# Shaping a minibinder for a DUF3990 protein

The starting design is a 92-residue minibinder that lays its first helix against a DUF3990 domain-containing protein from Bacillales. Every structure and binding outcome here is computed, and none was measured.

Target sequence: MMESYLFCYHGTIHRDGEAIQKRIDLSKARYRTDFGKGFYVTNNLKQAERWAIGRAKDEMVDGILPSGTVPVVVYFQLDIKKLMSLTTKQFAQPTKEWAEFIFNCRSTGMNNELYHAYDYTTGPLADGRTNILVRKMLKGIISIDEFLDGIKPLHIKNSQMALHTEAAIQCLKIVGVKEIEMD

Starting design: DEEDEEDEEDEEDEEDEDDEDLGNFVILLLAQAIMQAFLELFPEIDREEAISLGIRYIRALMKNEDFRKEFPDVSARELKRAYRRIVRRHLR

The two are predicted to dock like this:
């Protein structure tokens, strides 16, 4: 029987990529993210490269990358059979329900809390300045429809998966790491 | 104004398409799960049988009330396309 797996990718900086190769540490994950605290992967290699470059740019000082901050992509195989036994929330399209979920995850994350108890979640990436839009919605300045319009991606084929629990993390197997050019 | 049934028989997918164009995680997970189920049920299934049976199963899923409730935002065309490509890559 051939093992059931998908390739997926995580973009980061070199030192964090080395740490991930040793162990994915969920305690270090941030709460204020689209689907809440977790380890995030994408099915789109170019998207992971954009994540890596963005992460490296956050570290840049006066146009110079500090030691250990070059962008890298970590390559994974995702064990589908194990994943199917876990709890999940899934979005195939950037729907109102997807936008509501992101709003709730990010607003709850402002208090360092998780909105949900799923093992993993997946859906489109939010585009734009999501935290600003969350604050506007909390103040009643914009509606849910305006929030959706503000975060809806132009290219909906890119998706992300957040692995929120150790059981979900166990579905990943590292298969490689590559440095990315910052062109 | 034809029915979608003709694209199930004669659709040709290029083998060189980028994996990132197959679909989002939901599409890929569903397609992979369907293929895996058929491989487990029919270990000797060939590529053409796996594609034919899986496409017919996907059509049935799109009409199933429980499936539509759980996956209201899944495109039949995207799922069939991803399924065909996943099967072709796994079975020669």
């Amino acid at each position: 029987m051939m093992e059931s797996y998908l390739f997926c990718y995580h973009g980061t900086i070199h030192r964090d990529g080395e740490a991930i190769q040793k162990r994915i540490d969920l305690s270090k994950a941030r709460y204020r993210t689209d689907f809440g605290k977790g380890f995030y992967v994408t099915n789109n290699l170019k998207q992971a490269e954009r994540w890596a470059i963005g992460r490296a740019k956050d570290e840049m000082v006066d146009g110079i990358l500090p030691s250990g901050t070059v962008p890298v992509v970590v390559y994974f195989q995702l064990d589908i059979k194990k994943l199917m036994s876990l709890t999940t929330k899934q979005f195939a399209q950037p729907t109102k329900e997807w936008a509501e979920f992101i709003f709730n995850c990010r607003s709850t994350g402002m208090n360092n809390e998780l909105y949900h108890a799923y093992d993993y979640t997946t859906g489109p990436l939010a585009d734009g300045r999501t935290n600003i839009l969350v604050r506007k919605m909390l103040k009643g300045i914009i509606s849910i429809d305006e929030f959706l319009d503000g975060i809806k991606p132009l290219h909906i084929k890119n998706s992300q998966m957040a692995l929120h629990t150790e059981a979900a993390i166990q579905c990943l197997k590292i298969v490689g790491v590559k440095e990315i050019e910052m062109d | 104004d034809e029915e979608d049934e003709e694209d199930e028989e004669d659709e040709e997918d290029e083998e060189d398409e980028d994996d990132e164009d197959l679909g989002n995680f939901v599409i890929l997970l569903l397609a992979q799960a369907i293929m895996q189920a058929f491989l487990e049920l029919f270990p000797e299934i060939d590529r053409e049988e796996a594609i034919s049976l899986g496409i017919r199963y996907i059509r049935a899923l799109m009409k199933n009330e429980d499936f539509r409730k759980e996956f209201p935002d899944v495109s039949a065309r995207e799922l069939k396309r991803a399924y065909r490509r996943i099967v072709r890559r796994h079975l020669r």

On that helix, F25 nestles among target residues including C8, V41, T122 and M161, while its backbone hydrogen-bonds to S159. Binder V26 meets target Q90, F91 and A92, and binder L28, L29, Q32 and A33 cover a hydrophobic patch formed by L6, I80, L83 and M84. Binder E40 makes a salt bridge with target K81, and loop residue D73 hydrogen-bonds to the target backbone at A92 and Q93.

Each round swaps binder residues in the running best.

## Round 1

Does L29→R/E40→L reduce how well the binder holds onto the target?

Prediction: Yes, the hold is greatly reduced, and no reliable placement emerges. Arginine brings a charge to where leucine met target L6, I80 and L83, and L40 cannot form the salt bridge with target K81. Either could be responsible.

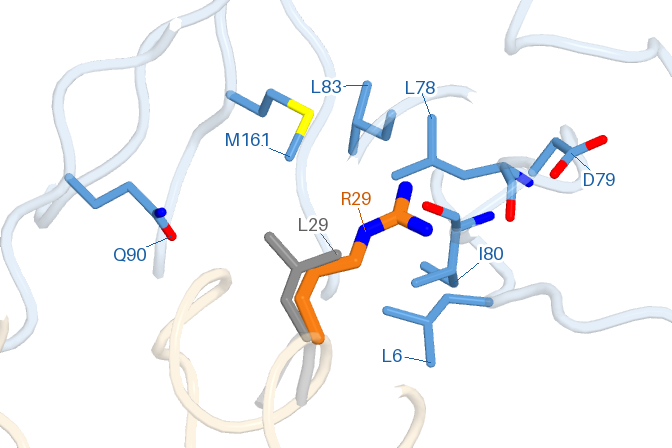
L29→R overlaid on the earlier pose near target L6, I80 and L83, with the old side chain gray, the new orange and target residues blue. The close-ups each come from a single predicted structure, whose polar contacts are dashed; the text counts only contacts that most of the models share.

## Round 2

Would L39→F/E40→T/D73→N outcompete the running best for the target?

Prediction: No, plausibly it would lose. Binder F39 gains contact with target M2, but T40 loses the K81 salt bridge, and N73 touches Q93 without aspartate's hydrogen bonds. The polar losses may outweigh the gain.

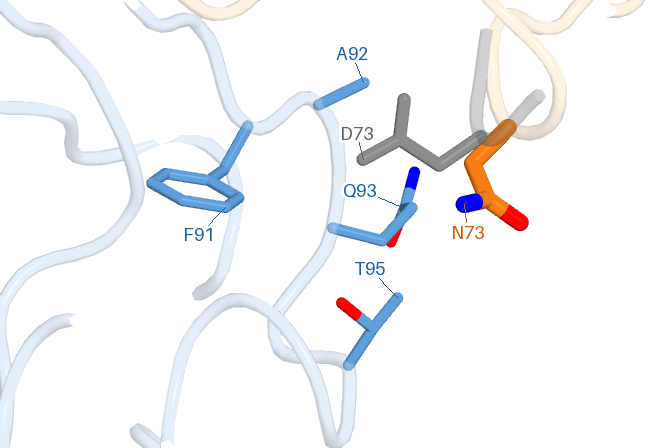
D73→N beside target F91, A92 and Q93.

## Round 3

Is the N24→P/D66→K variant a poorer binder than the running best?

Prediction: No, it is a better binder, and both swaps carry forward. Position 24 trades a hydrogen bond to target A92's backbone for packing against that residue, and binder L29 slips off I80. Proline may stiffen the loop leading into F25. Position 66 makes no lasting contact, though its contribution cannot be excluded.

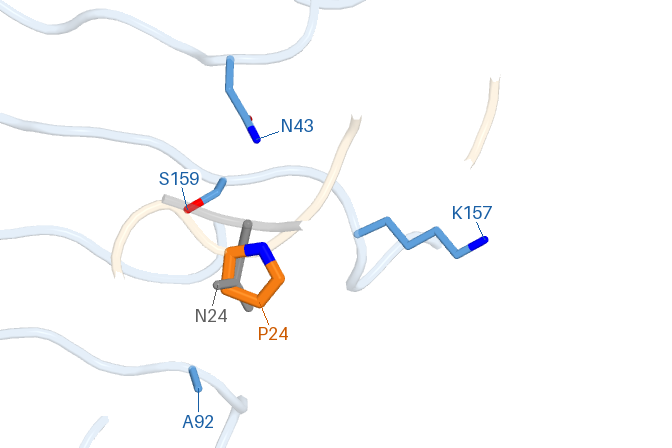
N24→P near target N43, A92 and S159.

## Round 4

Does G23→A/P24→T/L91→Y loosen the binder's hold?

Prediction: No, the hold is about the same, and the running best stays. Binder A23 keeps the backbone hydrogen bond to target N43, T24 still meets A92, and Y91 gives up only a faint touch on M2. Binder R81 also nears the like-charged target K157.

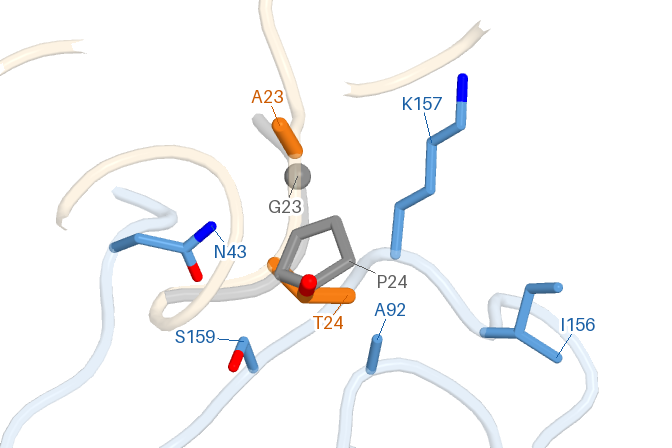
G23→A/P24→T near target N43 and A92.

## Round 5

Would E20→N/Q32→H outcompete the running best?

Prediction: Yes, plausibly it would, and both swaps are kept. Binder N20 grazes target N43 and N44, where E20 had no stable contact in the running best. H32 keeps target I80 and exchanges S4 for L6, so its ring may suit the hydrophobic patch's edge. Neither swap is tested alone.

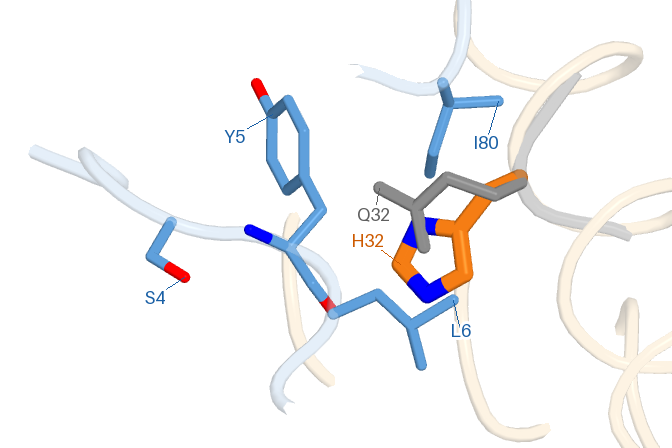
Q32→H beside target S4, L6 and I80.

## Round 6

Is the L29→Q/A33→W variant a poorer binder than the running best?

Prediction: Yes, a poorer binder. Q29 leaves target L6 and I80 to hydrogen-bond with Q90 and Y120, while the bulky W33 meets M84, as alanine did. Binder L28 loses target N43. The new bonds and added contacts with target M2 apparently cannot repay the lost packing.

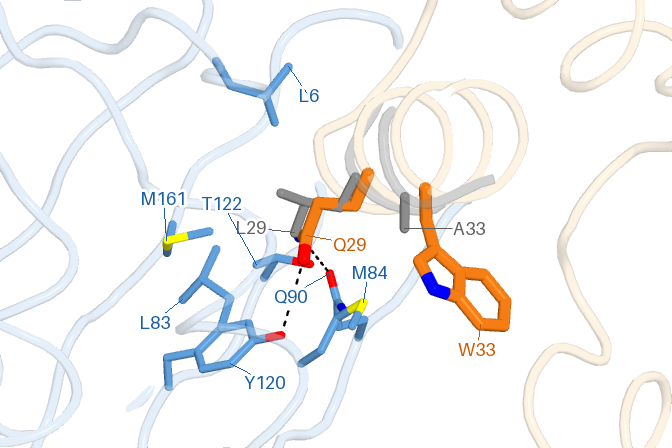
L29→Q/A33→W among target L6, M84, Q90 and Y120.

## Round 7

Does L29→A/D73→P weaken the hold on the target?

Prediction: Yes, greatly, and the binder sits differently. Small A29 meets target Q90 instead of L6 and I80. P73 makes a backbone hydrogen bond to target Q93 but loses F91 and A92. Disturbing both sites may explain the shift.

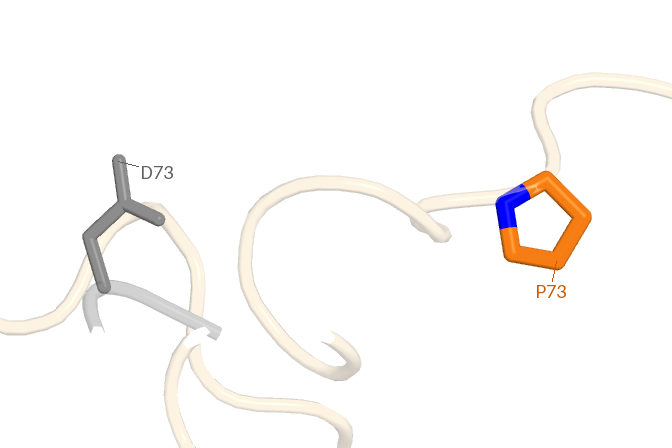
D73→P, with the old binder overlaid on the new pose.

## Round 8

Would L28→P/Q36→F beat the running best to the target?

Prediction: No, plausibly it would lose. F36 rests against target S4, I80, K81 and M84, where glutamine only skimmed the surface, but P28 loses target N43. Proline lacks the backbone hydrogen that helices rely on, so strain may outweigh the added packing.

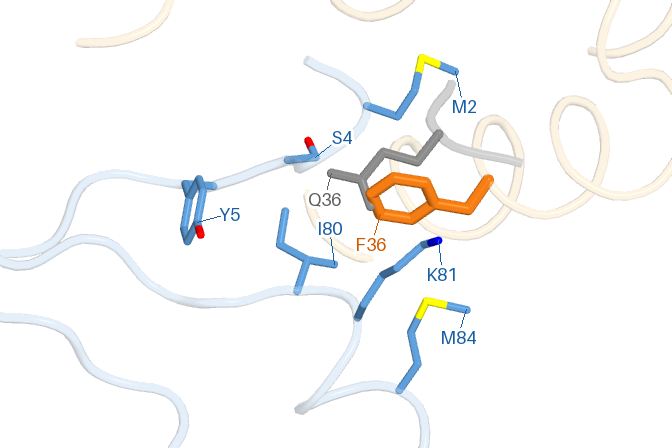
Q36→F near target S4, I80, K81 and M84.

## Round 9

Is the F25→Q/V26→S variant a poorer binder than the running best?

Prediction: Yes, far poorer, with no dependable bound arrangement. F25 filled the target pocket around V41, L78 and M161, and V26 lay against Q90 and A92. Polar replacements probably fill this space poorly and are costly to take out of water.

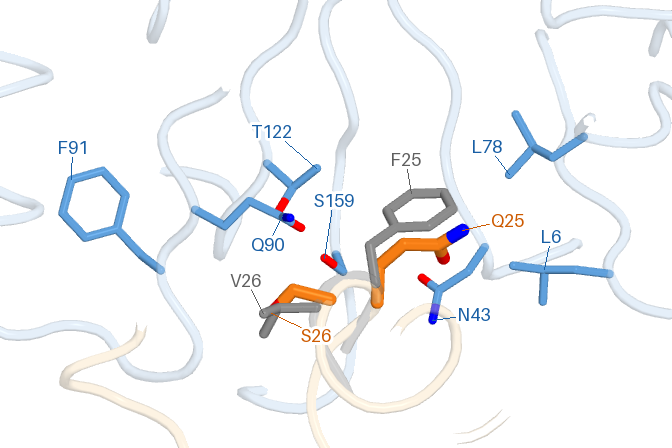
F25→Q/V26→S overlaid on the earlier pose near target L78, Q90 and T122.

## Round 10

Does L29→I/A50→L/E78→D reduce the binder's hold?

Prediction: No, the hold becomes firmer, and all three swaps carry forward. I29 stays hydrophobic but meets target L83 instead of L6 and I80. Position 50 stays off the target, and D78 loses a faint touch on Q93. Isoleucine may fit better, or L50 may steady the binder's fold, but the contacts do not settle it.

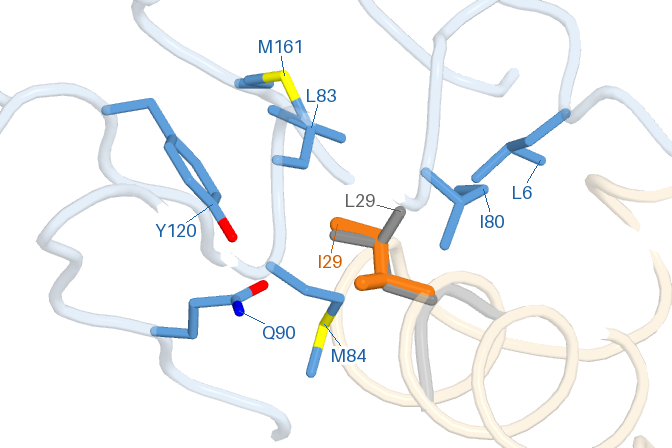
L29→I among target L6, I80 and L83.

## Round 11

Would P24→H/D73→I outcompete the running best?

Prediction: No, plausibly it would lose by a wide margin. H24 adds a hydrogen bond to target A92 and reaches P124, K157 and S159. However, I73 cannot make aspartate's side-chain hydrogen bonds to the target backbone at A92 and Q93. That loss is a likely cause, though histidine could also crowd the site.

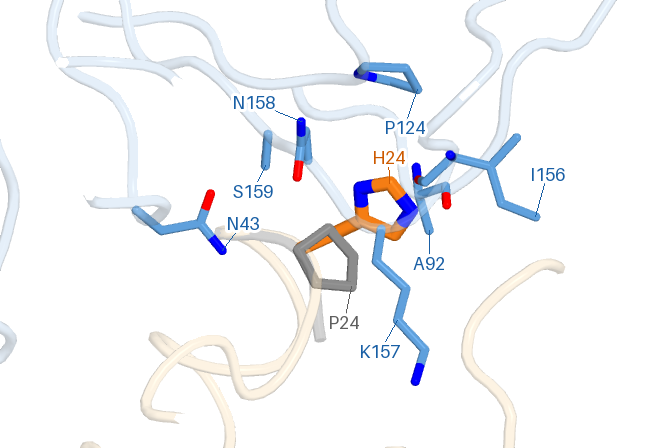
P24→H near target A92, P124, K157 and S159.

## Round 12

Is the D19→E/N20→T/L39→A variant a poorer binder than the running best?

Prediction: No, a roughly equivalent binder, and the swaps are not kept. E19 still only brushes the target, T20 keeps target N44 but loses N43, and binder M35, A39 and L91 gain contact with M2. These look like minor trades at the rim.

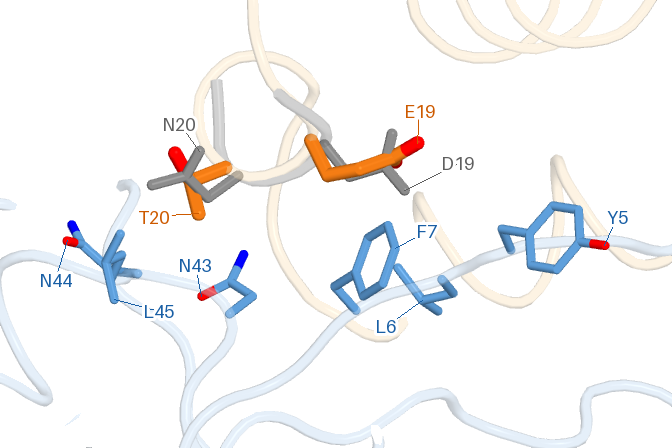
D19→E/N20→T near target Y5, L6, N43 and N44.

## Round 13

Does P24→A/F25→S loosen the hold on the target?

Prediction: Yes, severely, leaving the binder's placement uncertain. Small, polar serine cannot fill the pocket that held F25. Since threonine is tolerated at position 24 in round 4, losing the aromatic ring seems more damaging than losing proline beside target A92.

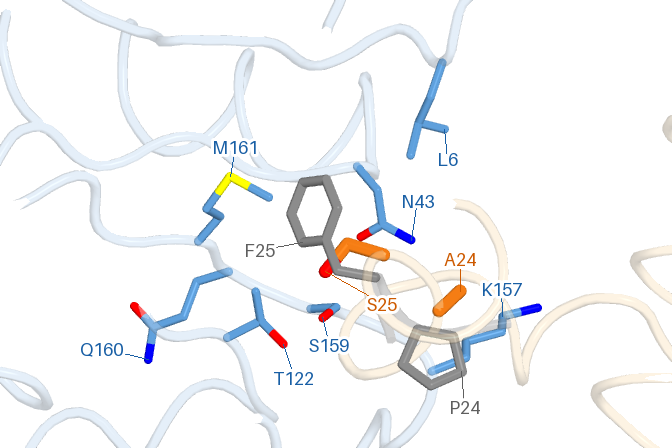
P24→A/F25→S overlaid on the earlier pose near target T122, S159 and M161.

## Round 14

Would P24→H/F25→N/E40→Q outcompete the running best?

Prediction: No, plausibly it would lose badly, and no convincing complex forms. N25 replaces the pocket's ring with a polar amide, Q40 removes the charge that paired with target K81, and H24 adds bulk beside A92. The swaps cannot be separated, but the result echoes the other F25 replacements.

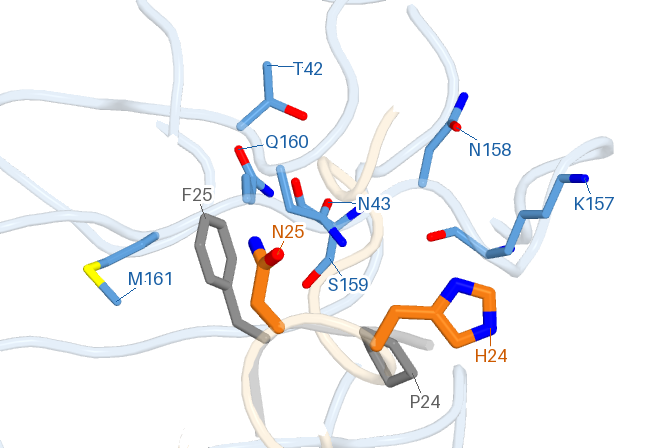
P24→H/F25→N overlaid on the earlier pose near target N43, S159 and M161.

## Round 15

Is the V26→F/H32→E variant a poorer binder than the running best?

Prediction: Yes, a much poorer binder. F26 keeps target Q90 but loses A92. E32 hydrogen-bonds to target Y5's backbone instead of S4 and loses L6. Binder I29 shifts from L83 to I80, A33 leaves M84, and D73 leaves F91. Extra bulk at 26, or a charge beside the hydrophobic patch, may unseat the helix.

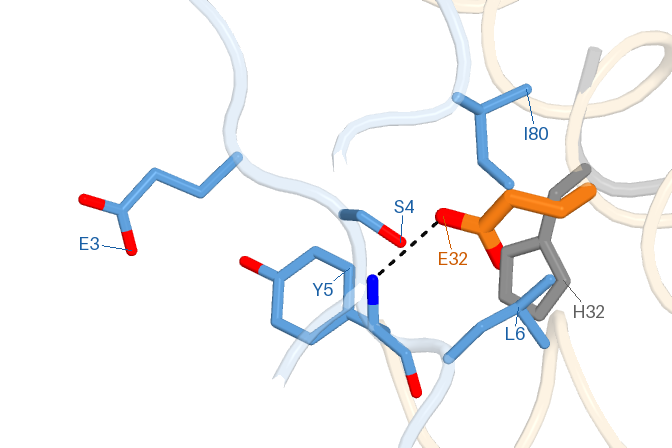
H32→E beside target S4, Y5, L6 and I80.

## Round 16

Does N20→Q/V74→I reduce the binder's hold?

Prediction: No, the hold is essentially unaffected, and the running best stays. Q20 keeps target N44 while losing N43, and I74 skims A92 as valine did. Both swaps preserve side-chain chemistry, which may be why little changes.

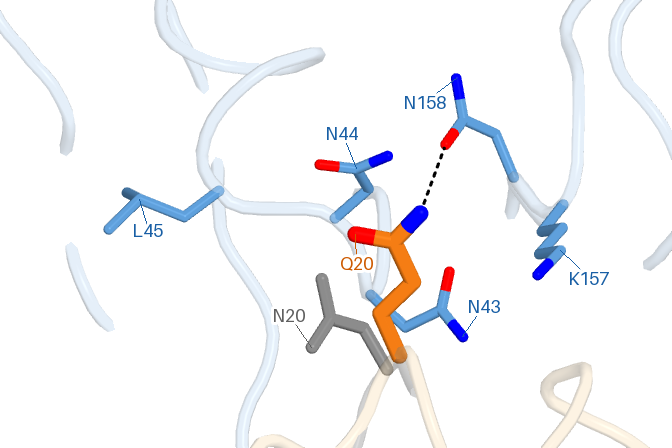
N20→Q near target N43 and N44.

## What does this target want?

The overall best is the round 10 design, predicted to bind far better than the start. It carries E20→N/N24→P/L29→I/Q32→H/A50→L/D66→K/E78→D.

Final design: DEEDEEDEEDEEDEEDEDDNDLGPFVILILAHAIMQAFLELFPEIDREELISLGIRYIRALMKNEKFRKEFPDVSARDLKRAYRRIVRRHLR

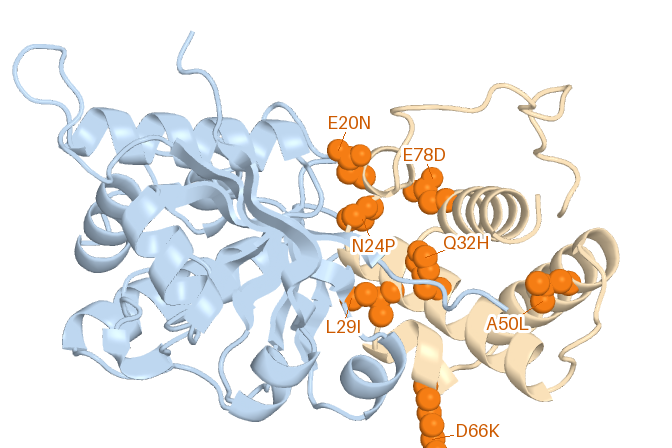
The final complex, with the target pale blue, the binder pale orange and side chains that differ from the start as orange spheres.

Because swaps always come in groups, each position's preference is an inference. The predictions favor phenylalanine at binder position 25, filling the target pocket around V41, L78 and M161, and a branched hydrophobe at 29, with isoleucine against target L83 in the best design. Around these they favor P24 and compact V26 by target A92, L28 and H32 by L6, and A33 by M84. They also favor keeping D73 for its hydrogen bonds to the target backbone and, less certainly, E40 opposite target K81. Binder positions 19, 20, 23 and 74 appear to tolerate modest changes.

The predictions disfavor variants with a polar residue at 25, a charged, polar or tiny one at 29, proline at 28, or a replacement for D73, as well as a bulky 26 paired with an acidic 32. Extra contacts at the rim are not expected to make up for these losses.